# Nanobody variants against thiamine-phosphate synthase

The target is thiamine-phosphate synthase from Magnetococcales.

Target sequence: MDARAVIRGVYPIIDAGWIARSGFDADPREVAAQMAALGVSVTQLRGKGDGGDFHRFAQPWMAALRAAAPGIRVIVNDRVDIALALQADGVHVGQSDLPVAVARQLMGPGKLVGTSTHTPEEIAAAQADGVDSAGFGPIYAPGAKDDPYPVNQGLHKLRDAVTLAGDLPLTAIGGITLQTLPDIAATGVASAAMISDLWRDDWAGRLAQATRLWAQA

Starting nanobody, numbered sequentially along the chain: QVQLVESGGGLVQAGGSLRLSCAASGFTLSGDNVHWYRQAPGKEREWVAAIFGSGSSTHYADSVKGRFTISRDNAKNTVYLQMNSLKPEDTAVYYCNVVDEWTGDPEDNYWGQGTQVTVSA

Predicted structure:
């Protein structure tokens, strides 16, 4: 499986925490069908906290994705055990999760293993570890203007990261919206993760707009 | 359940030092972005410091630069805020916040209960 063919474009993140907090209640099968119709190549199932709760959250989403979007690769975040239980196409592990080499061994051949990076040194380490993809971020400040997040990575550091990563596909992460997406795409980054700006009342139109904005950039 | 528990607060004289801890249970902090905020009585919550990823990227509010140091000990699943040269204006309840790097919104992430720091003149 060629990671560069999979990890590209708009990368929708189906996040259990956001869905619970926002009240997002669209039918997972309708969401999967829209992703497929729009040519989305990859999505992620993501949940922090209790693994049993995350597994219960992820099961209906995986079933919907396999039924309505069988061509979309599904990445499970953090939990290699849940990725295996759901027969996911890959896993994304952070610094606190299993080492990349161990995650690779457990996932077996033909599966994607990604990790997160925040600095040039971490990108170099991810390359040395032989990951299939890497997240880079956070790109934008948190949404609350009254609690300013000092300079996050920003577009300049993202451009530098893209250059440093070479053939390693990067996913830009953190605070990406429809408004900022063209700027992200213009850096040459392979993909952009989106969560809260997608999963709203008008989610189907927002996902369509995201894929169009990416293609036009 | 995911929980964050701050500790290490107390009463200290101006010029003194305190070390705050933020210990996580129910998940592992390594790789997550951790922030310290503080809130003085009658004031809005104020961002203080952040540590990203493996701990190589640290950031500070101007009001605390050079006096405060954020660090992490992944083996103990804990983030620290070393506060030196404390001033009465540092008096506040200090909160840790784990920011999910994918969302980038501290309001969407985990908060501790806070620990009181009081700096007497």
């Amino acid at each position: 499986m060629d990671a560069r063919a999979v990890i590209r474009g708009v990368y929708p993140i189906i996040d259990a925490g956001w869905i619970a907090r926002s009240g997002f209640d669209a039918d997972p099968r309708e969401v999967a069908a829209q992703m497929a119709a729009l040519g989305v190549s990859v999505t992620q199932l993501r949940g922090k906290g209790d693994g049993g709760d995350f597994h219960r959250f992820a099961q209906p989403w995986m079933a919907a994705l396999r039924a309505a979007a069988p061509g979309i690769r599904v990445i499970v975040n953090d939990r290699v055990d849940i990725a295996l239980a759901l027969q996911a196409d890959g896993v994304h592990v952070g610094q606190s999760d299993l080492p990349v080499a161990v995650a690779r061994q457990l996932m077996g051949p033909g599966k994607l293993v990604g990790t997160s990076t925040h600095t040039p040194e971490e990108i170099a380490a991810a390359q040395a570890d032989g990951v299939d993809s890497a997240g880079f971020g956070p790109i934008y400040a948190p949404g609350a203007k009254d609690d300013p997040y000092p300079v996050n990575q920003g577009l300049h550091k993202l451009r530098d990261a893209v250059t440093l990563a070479g053939d390693l596909p990067l996913t830009a992460i953190g605070g990406i919206t429809l408004q900022t997406l063209p700027d992200i795409a213009a850096t040459g980054v392979a993909s952009a993760a989106m969560i809260s700006d997608l999963w709203r009342d008008d989610w189907a139109g927002r996902l369509a707009q995201a894929t169009r904005l990416w293609a036009q950039a | 359940q995911v929980q964050l528990v701050e500790s290490g607060g107390g009463l200290v004289q101006a010029g003194g030092s305190l070390r705050l801890s933020c210990a996580a249970s129910g998940f592992t902090l390594s790789g997550d972005n951790v922030h310290w905020y503080r809130q003085a009585p009658g004031k809005e919550r104020e961002w203080v410091a952040a540590i990203f990823g493996s701990g190589s990227s640290t950031h500070y509010a101007d009001s605390v630069k050079g006096r405060f140091t954020i660090s992490r000990d992944n083996a103990k699943n804990t983030v620290y805020l070393q506060m030196n040269s404390l001033k009465p204006e540092d008096t506040a309840v200090y909160y840790c916040n784990v920011v999910d790097e994918w969302t980038g919104d501290p309001e969407d992430n985990y908060w501790g209960q806070g620990t009181q720091v009081t700096v007497s003149a």

All structures and outcomes here come from computation, not from experiment.

## 1. S54→G, W102→A, T103→S, D105→G

With S54→G in CDR2 and W102→A, T103→S and D105→G in CDR3, predicted binding is weaker than for the starting design, the first reference. Binder W102 normally rests against target I13, R46, H92, I173 and A193, and binder T103 against target I195. The variant cannot be placed reliably. Losing the large ring is a likely cause, though the changes are not separated.

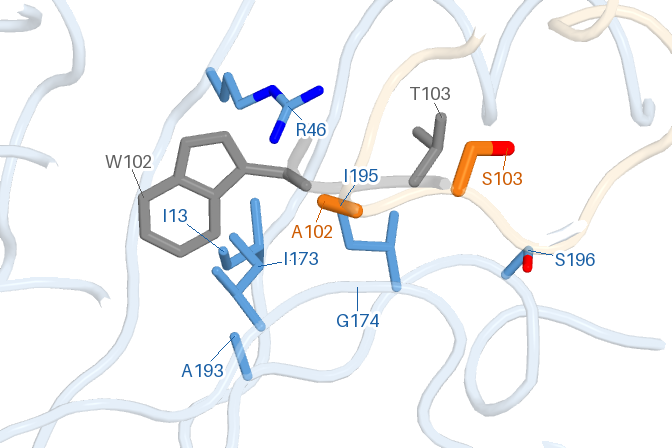
W102→A and T103→S near target I13, R46, I173 and I195, with old side chains gray, new ones orange and target residues blue. In every panel, a dashed line is a polar contact in that particular model; a bond that most other predictions lack is treated as absent in the text.

## 2. W102→S

W102→S alone is predicted to bind far worse. A small polar serine cannot fill the largely nonpolar space around target I13, I173 and A193, and no dependable binding mode emerges. This points to the tryptophan as an anchor.

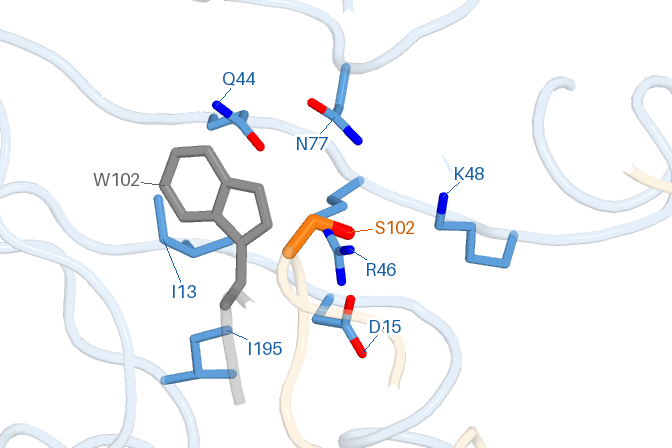
W102→S laid onto the reference pose, near target I13, Q44 and R46.

## 3. D100→W, E101→Q, W102→Y, Y110→R

The CDR3 changes D100→W, E101→Q, W102→Y and Y110→R come out far behind in the prediction. In the reference, binder D100 forms a salt bridge with target R46, binder E101 hydrogen-bonds to target H118, and binder Y110 has no lasting contact. Removing both negative charges while shrinking the anchor plausibly disrupts the site, but the new pose is uncertain.

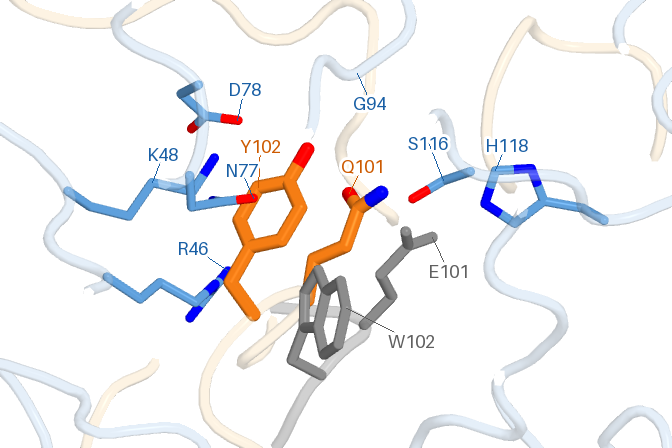
W102→Y and E101→Q laid onto the reference pose, near target R46, K48 and H118.

## 4. G53→S

G53→S in CDR2 leaves predicted binding about the same. The glycine only grazes target H118, whereas serine hydrogen-bonds to it. That bond brings no clear benefit here, perhaps because it replaces bonds to water, and the change is not kept.

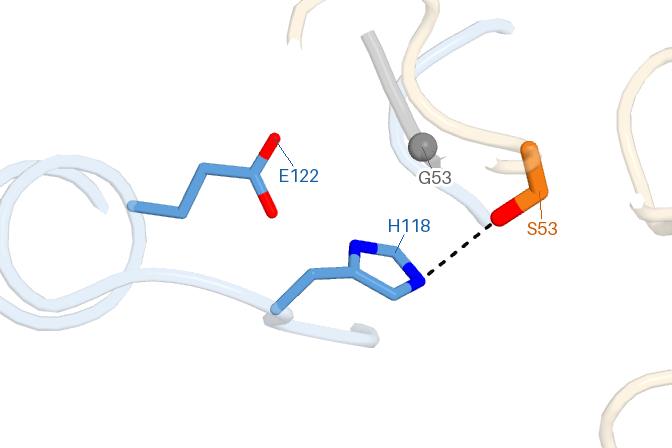
G53→S beside target H118 and E122.

## 5. T28→S, S54→I, D108→T

Together, T28→S, S54→I and D108→T are about level with the reference by the score and are not adopted. Binder position 28 loses a faint contact with target S96, while the new isoleucine lies against target Q95. Binder position 108 trades its salt bridge with target R21 for simple packing. Gains and losses may cancel, or each may be small.

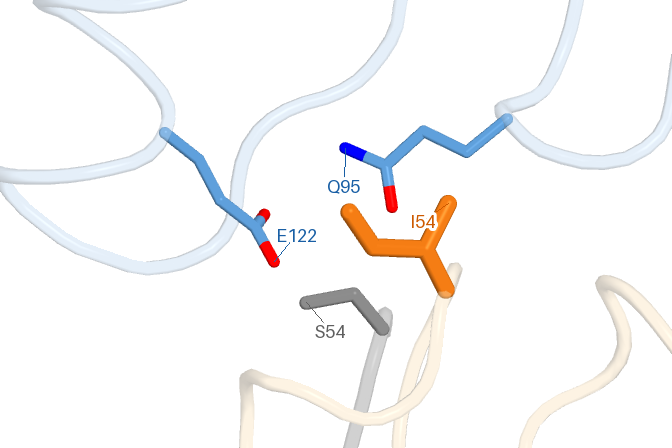
S54→I beside target Q95 and E122.

## 6. F52→Y

F52→Y in CDR2 is predicted to bind about as well as the reference. Phenylalanine brushes target N152, tyrosine hydrogen-bonds to the backbone of target Y149, and binder Y37 gains contact with target A144. These additions yield no evident advantage, so phenylalanine stays.

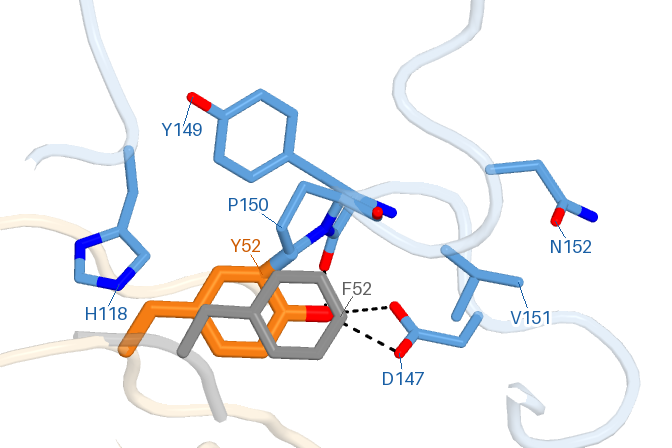
F52→Y near target Y149, P150 and N152.

## 7. E101→Q, G104→T

The pair E101→Q and G104→T is inferior by the score. In the reference, binder E101 bonds to target H118 and touches target I173, while binder G104 skims target P142, G174 and G175. The variant has no trustworthy pose. A neutral amide may suit the histidine less well, or branched threonine may crowd the target loops.

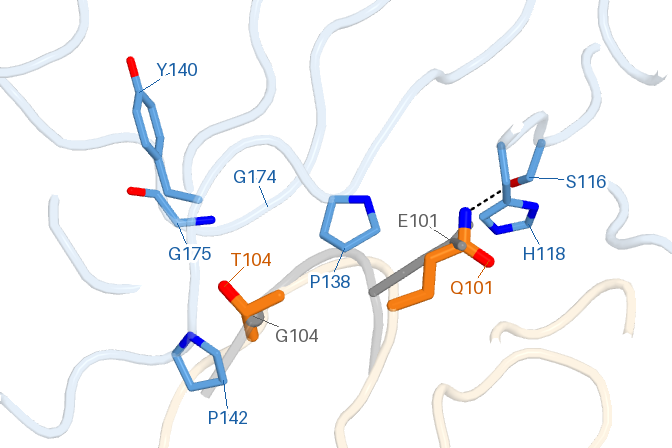
E101→Q and G104→T near target H118, P142, G174 and G175.

## 8. V99→W, T103→M

With V99→W and T103→M in CDR3, the variant is predicted to bind more tightly and becomes the reference. Valine makes no consistent contact, but tryptophan reaches target loop residues P138, A141, P142 and Y149. Methionine keeps threonine's contact with target I195 and extends to D15. Both larger nonpolar side chains plausibly cover unused surface, though neither is tested alone.

The pose also shifts. Binder D108 exchanges its salt bridge with target R21 for a backbone hydrogen bond, meets target W18 and hydrogen-bonds to target S196.

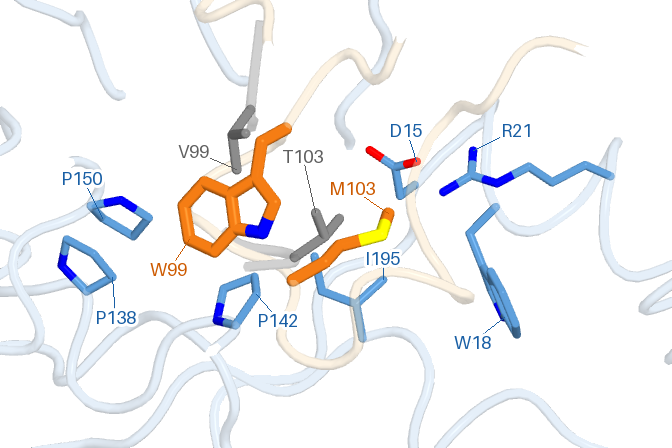
V99→W and T103→M with target D15, P138, P142 and I195.

## 9. G104→A, D108→M, N109→Q

Predicted binding is stronger with G104→A, D108→M and N109→Q, and all three are carried forward. Alanine settles against target G174, and glutamine reaches target P142, whereas asparagine only grazed target R21. Methionine gives up aspartate's hydrogen bond to target S196 and salt bridge with target R200, lying along target helix residues W18 and R21.

The binder repositions, bringing its H35, W47 and F52 against target V151, P150 and H118 respectively, while its D100 and Y110 lose packing against target K48. The added packing seems to outweigh the lost polar bonds.

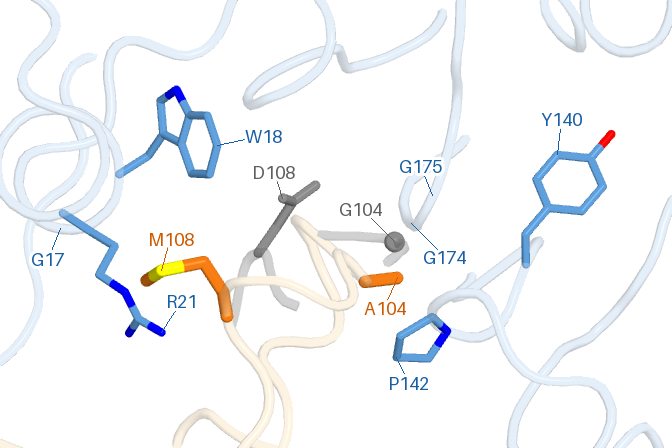
D108→M and G104→A with target W18, R21, P142 and G174.

## 10. W102→I, M103→I, A104→G

W102→I, M103→I and A104→G make predicted binding much weaker. In the reference, the backbones of binder W102 and M103 hydrogen-bond to those of target G174 and G175, and binder A104 sits against target G174. No reliable pose remains. Shorter, branched isoleucines probably fill the site poorly and may disturb this backbone pairing.

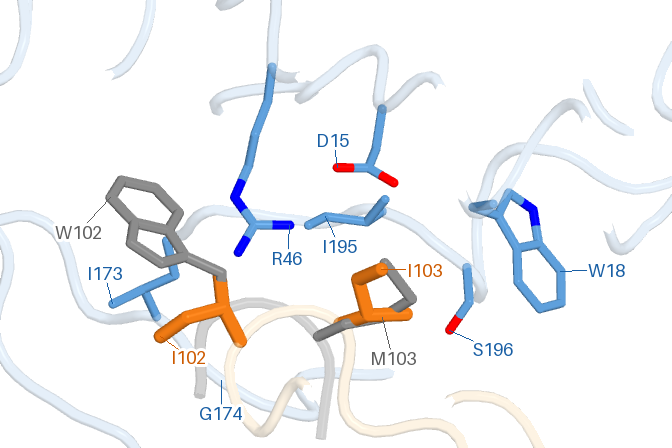
W102→I and M103→I near target R46, I173, G174 and I195.

## 11. F52→S, A104→W, M108→W

The variant with F52→S, A104→W and M108→W is far inferior by the score. Serine loses phenylalanine's contacts with target H118 and P150. Binder W104 meets target A141 and P142 instead of G174, and binder W108 adds target S22 to its helix contacts.

The pose moves, so binder H35 and W47 switch partners and binder S54 leaves target Q95. The lost ring, the extra CDR3 bulk or both may spoil the fit despite the new contacts.

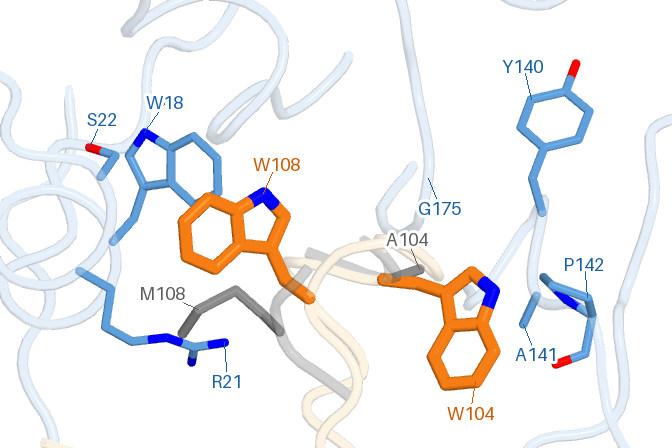
A104→W and M108→W with target W18, R21, S22, A141 and P142.

## 12. A50→Q, D100→E, E107→I, Y110→R

Combining A50→Q, D100→E, E107→I and Y110→R puts the variant far behind in the prediction. In the reference, binder D100 forms salt bridges with target R46 and K48, binder E107 contacts target W18 and R21, and the other two positions make little or no contact. The new pose is unresolved. Glutamate may be too long, and the net gain in positive charge may be unwelcome near these basic residues.

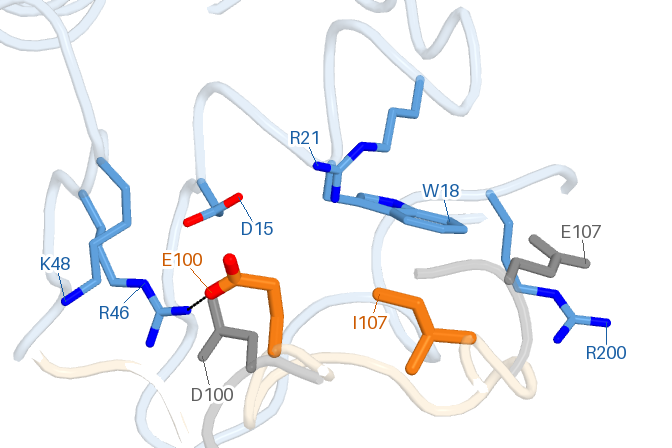
D100→E and E107→I near target W18, R21, R46 and K48.

## 13. S30→H, F52→L, A104→L

With S30→H, F52→L and A104→L, the nanobody is predicted to bind far more weakly. Histidine makes firmer contact with target S96. Binder L52 touches target V151 instead of H118 and P150, and binder L104 touches target P142 as well as G174.

Elsewhere, binder D100 loses its salt bridge with target K48, and binder W102 its contact with target Q44. As in variant 11, removing the ring at 52 and enlarging 104 come together, so either could be responsible.

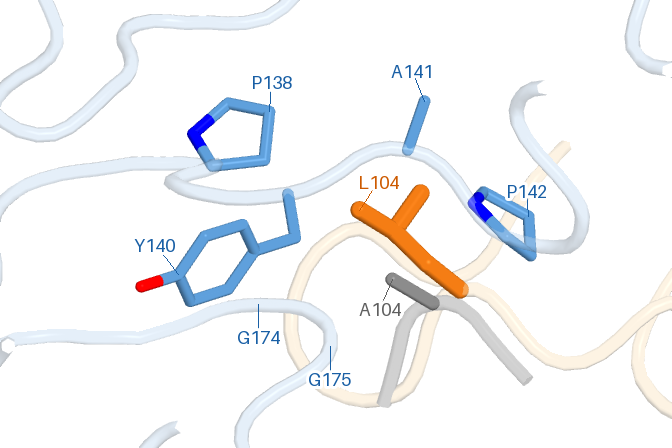
A104→L among target P138, P142, G174 and G175.

## 14. F52→W, D100→E, W102→M, Y110→E

F52→W, D100→E, W102→M and Y110→E give much weaker predicted binding. They alter the ring against target H118 and P150, the salt bridges to target R46 and K48, the anchor, and a faint contact with target R21. The variant has no convincing placement. Given variant 2, replacing the flat tryptophan may be enough to explain this.

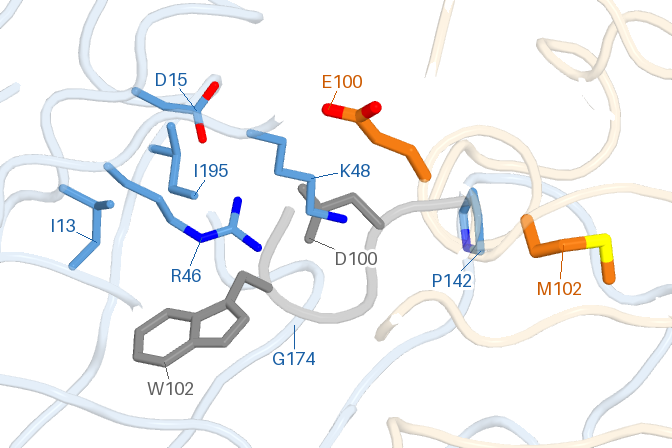
W102→M and D100→E laid onto the reference pose, near target I13, R46 and K48.

## 15. L29→I, V34→A, G53→S, S56→N

The set L29→I, V34→A, G53→S and S56→N comes out ahead in the prediction and is the new reference. None of the old residues holds a contact with the target. Binder S53 now hydrogen-bonds to target H118, and binder N56 just reaches target E122, while the two CDR1 positions stay out of contact.

Since G53→S alone is neutral in variant 4, its bond may matter more in this background, or the other changes may help shape the loops.

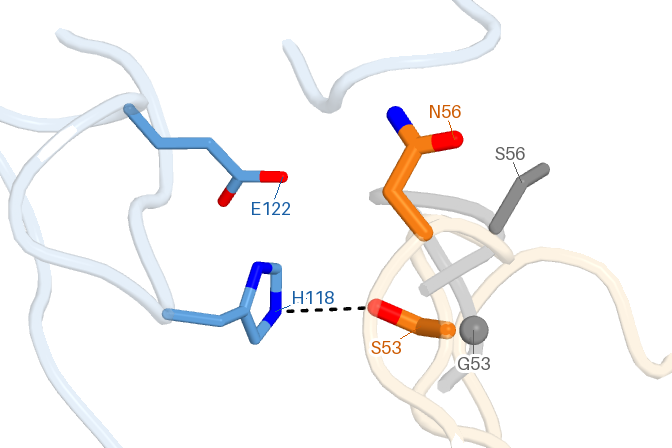
G53→S and S56→N beside target H118 and E122.

## 16. N33→S, F52→Y, E101→D, A104→E

The nanobody carrying N33→S, F52→Y, E101→D and A104→E is predicted to bind much worse. In the reference, binder N33 grazes target P138, binder F52 lies against target H118 and V151, and binder E101 bonds to target H118. With no dependable new pose, the causes are tentative. Aspartate may be too short to reach the histidine, and glutamate at 104 would put bulk and charge against target G174.

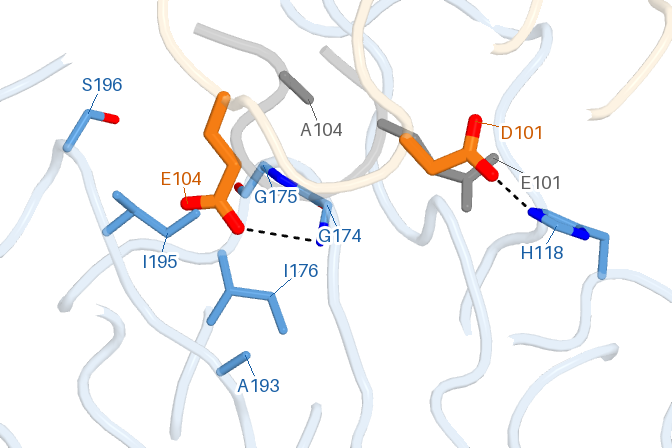
A104→E and E101→D near target H118, G174 and G175.

## 17. N33→S

On its own, N33→S in CDR1 is superior by the score and is kept, which suggests the other changes drive the loss in variant 16. Serine drops the light contact with target P138 and makes no steady new one.

Elsewhere, binder F52 gains target N152 and Q153, and binder N56 hydrogen-bonds to target E122. Binder E101 loses packing against target H118 and I173, as does binder E107 against target W18. The benefit appears indirect, perhaps because a smaller residue lets CDR2 settle closer.

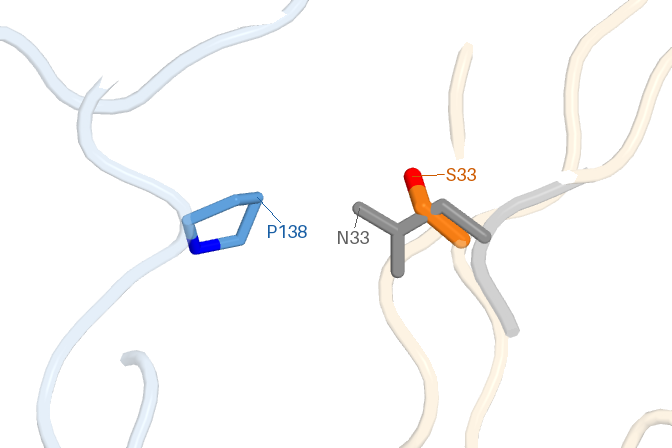
N33→S beside target P138.

## 18. S53→R, P106→G

Predicted binding is far weaker with S53→R and P106→G. Arginine trades serine's hydrogen bond to target H118 for a salt bridge with target D78, and glycine keeps only a trace of proline's contact with target P142 and G143. Binder F52 also leaves target N152 and Q153, and binder S54 loses its bond to target E122. The long arginine may displace CDR2, and glycine may loosen CDR3.

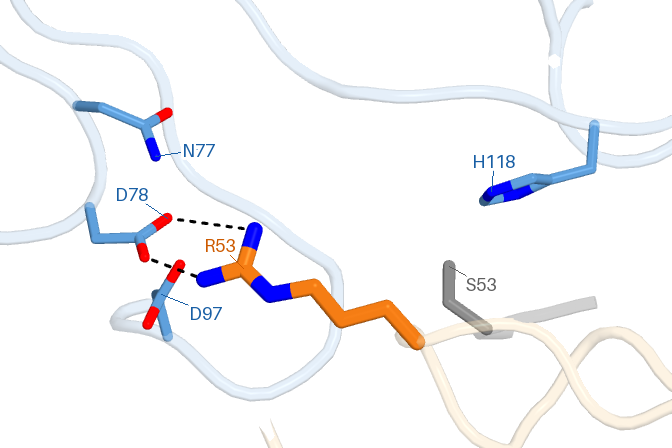
S53→R near target D78 and H118.

## Final design and what the target favors

Variant 17 is the best overall and is predicted to bind far more tightly than the start, with a confidently modelled interface. It carries L29→I, N33→S, V34→A, G53→S, S56→N, V99→W, T103→M, G104→A, D108→M and N109→Q.

Final sequence: QVQLVESGGGLVQAGGSLRLSCAASGFTISGDSAHWYRQAPGKEREWVAAIFSSGNSTHYADSVKGRFTISRDNAKNTVYLQMNSLKPEDTAVYYCNVWDEWMADPEMQYWGQGTQVTVSA

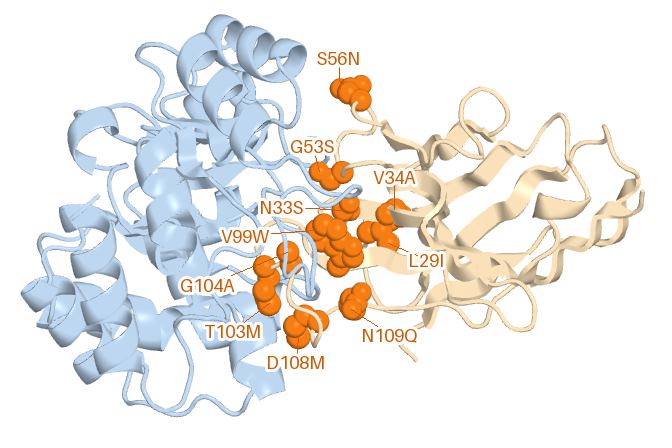
The final complex, with the target pale blue, the binder pale orange and side chains that differ from the start as orange spheres.

The predictions favor a CDR3 anchored by tryptophan at 102, against target I13, R46, H92, I173 and A193. Around it they favor large nonpolar side chains: binder W99 on the target's P138–P142 loop, M103 by target I195, and M108 along target W18 and R21. Small alanine suits binder position 104, with binder P106 and Q109 against target P142. Apart from W102, these preferences rest on grouped changes.

The favored polar contacts pair binder D100 with target R46 and K48, binder E101 and S53 with target H118, and binder S54 and N56 with target E122. An aromatic ring at binder position 52 and a small serine at 33 complete the pattern.

The predictions disfavor variants that replace binder W102, alter the length or charge of D100 or E101, enlarge 104 beyond alanine, or combine arginine at 53 with glycine at 106. An extra hydrogen bond or salt bridge does not by itself improve predicted binding, especially when existing contacts are lost along the way.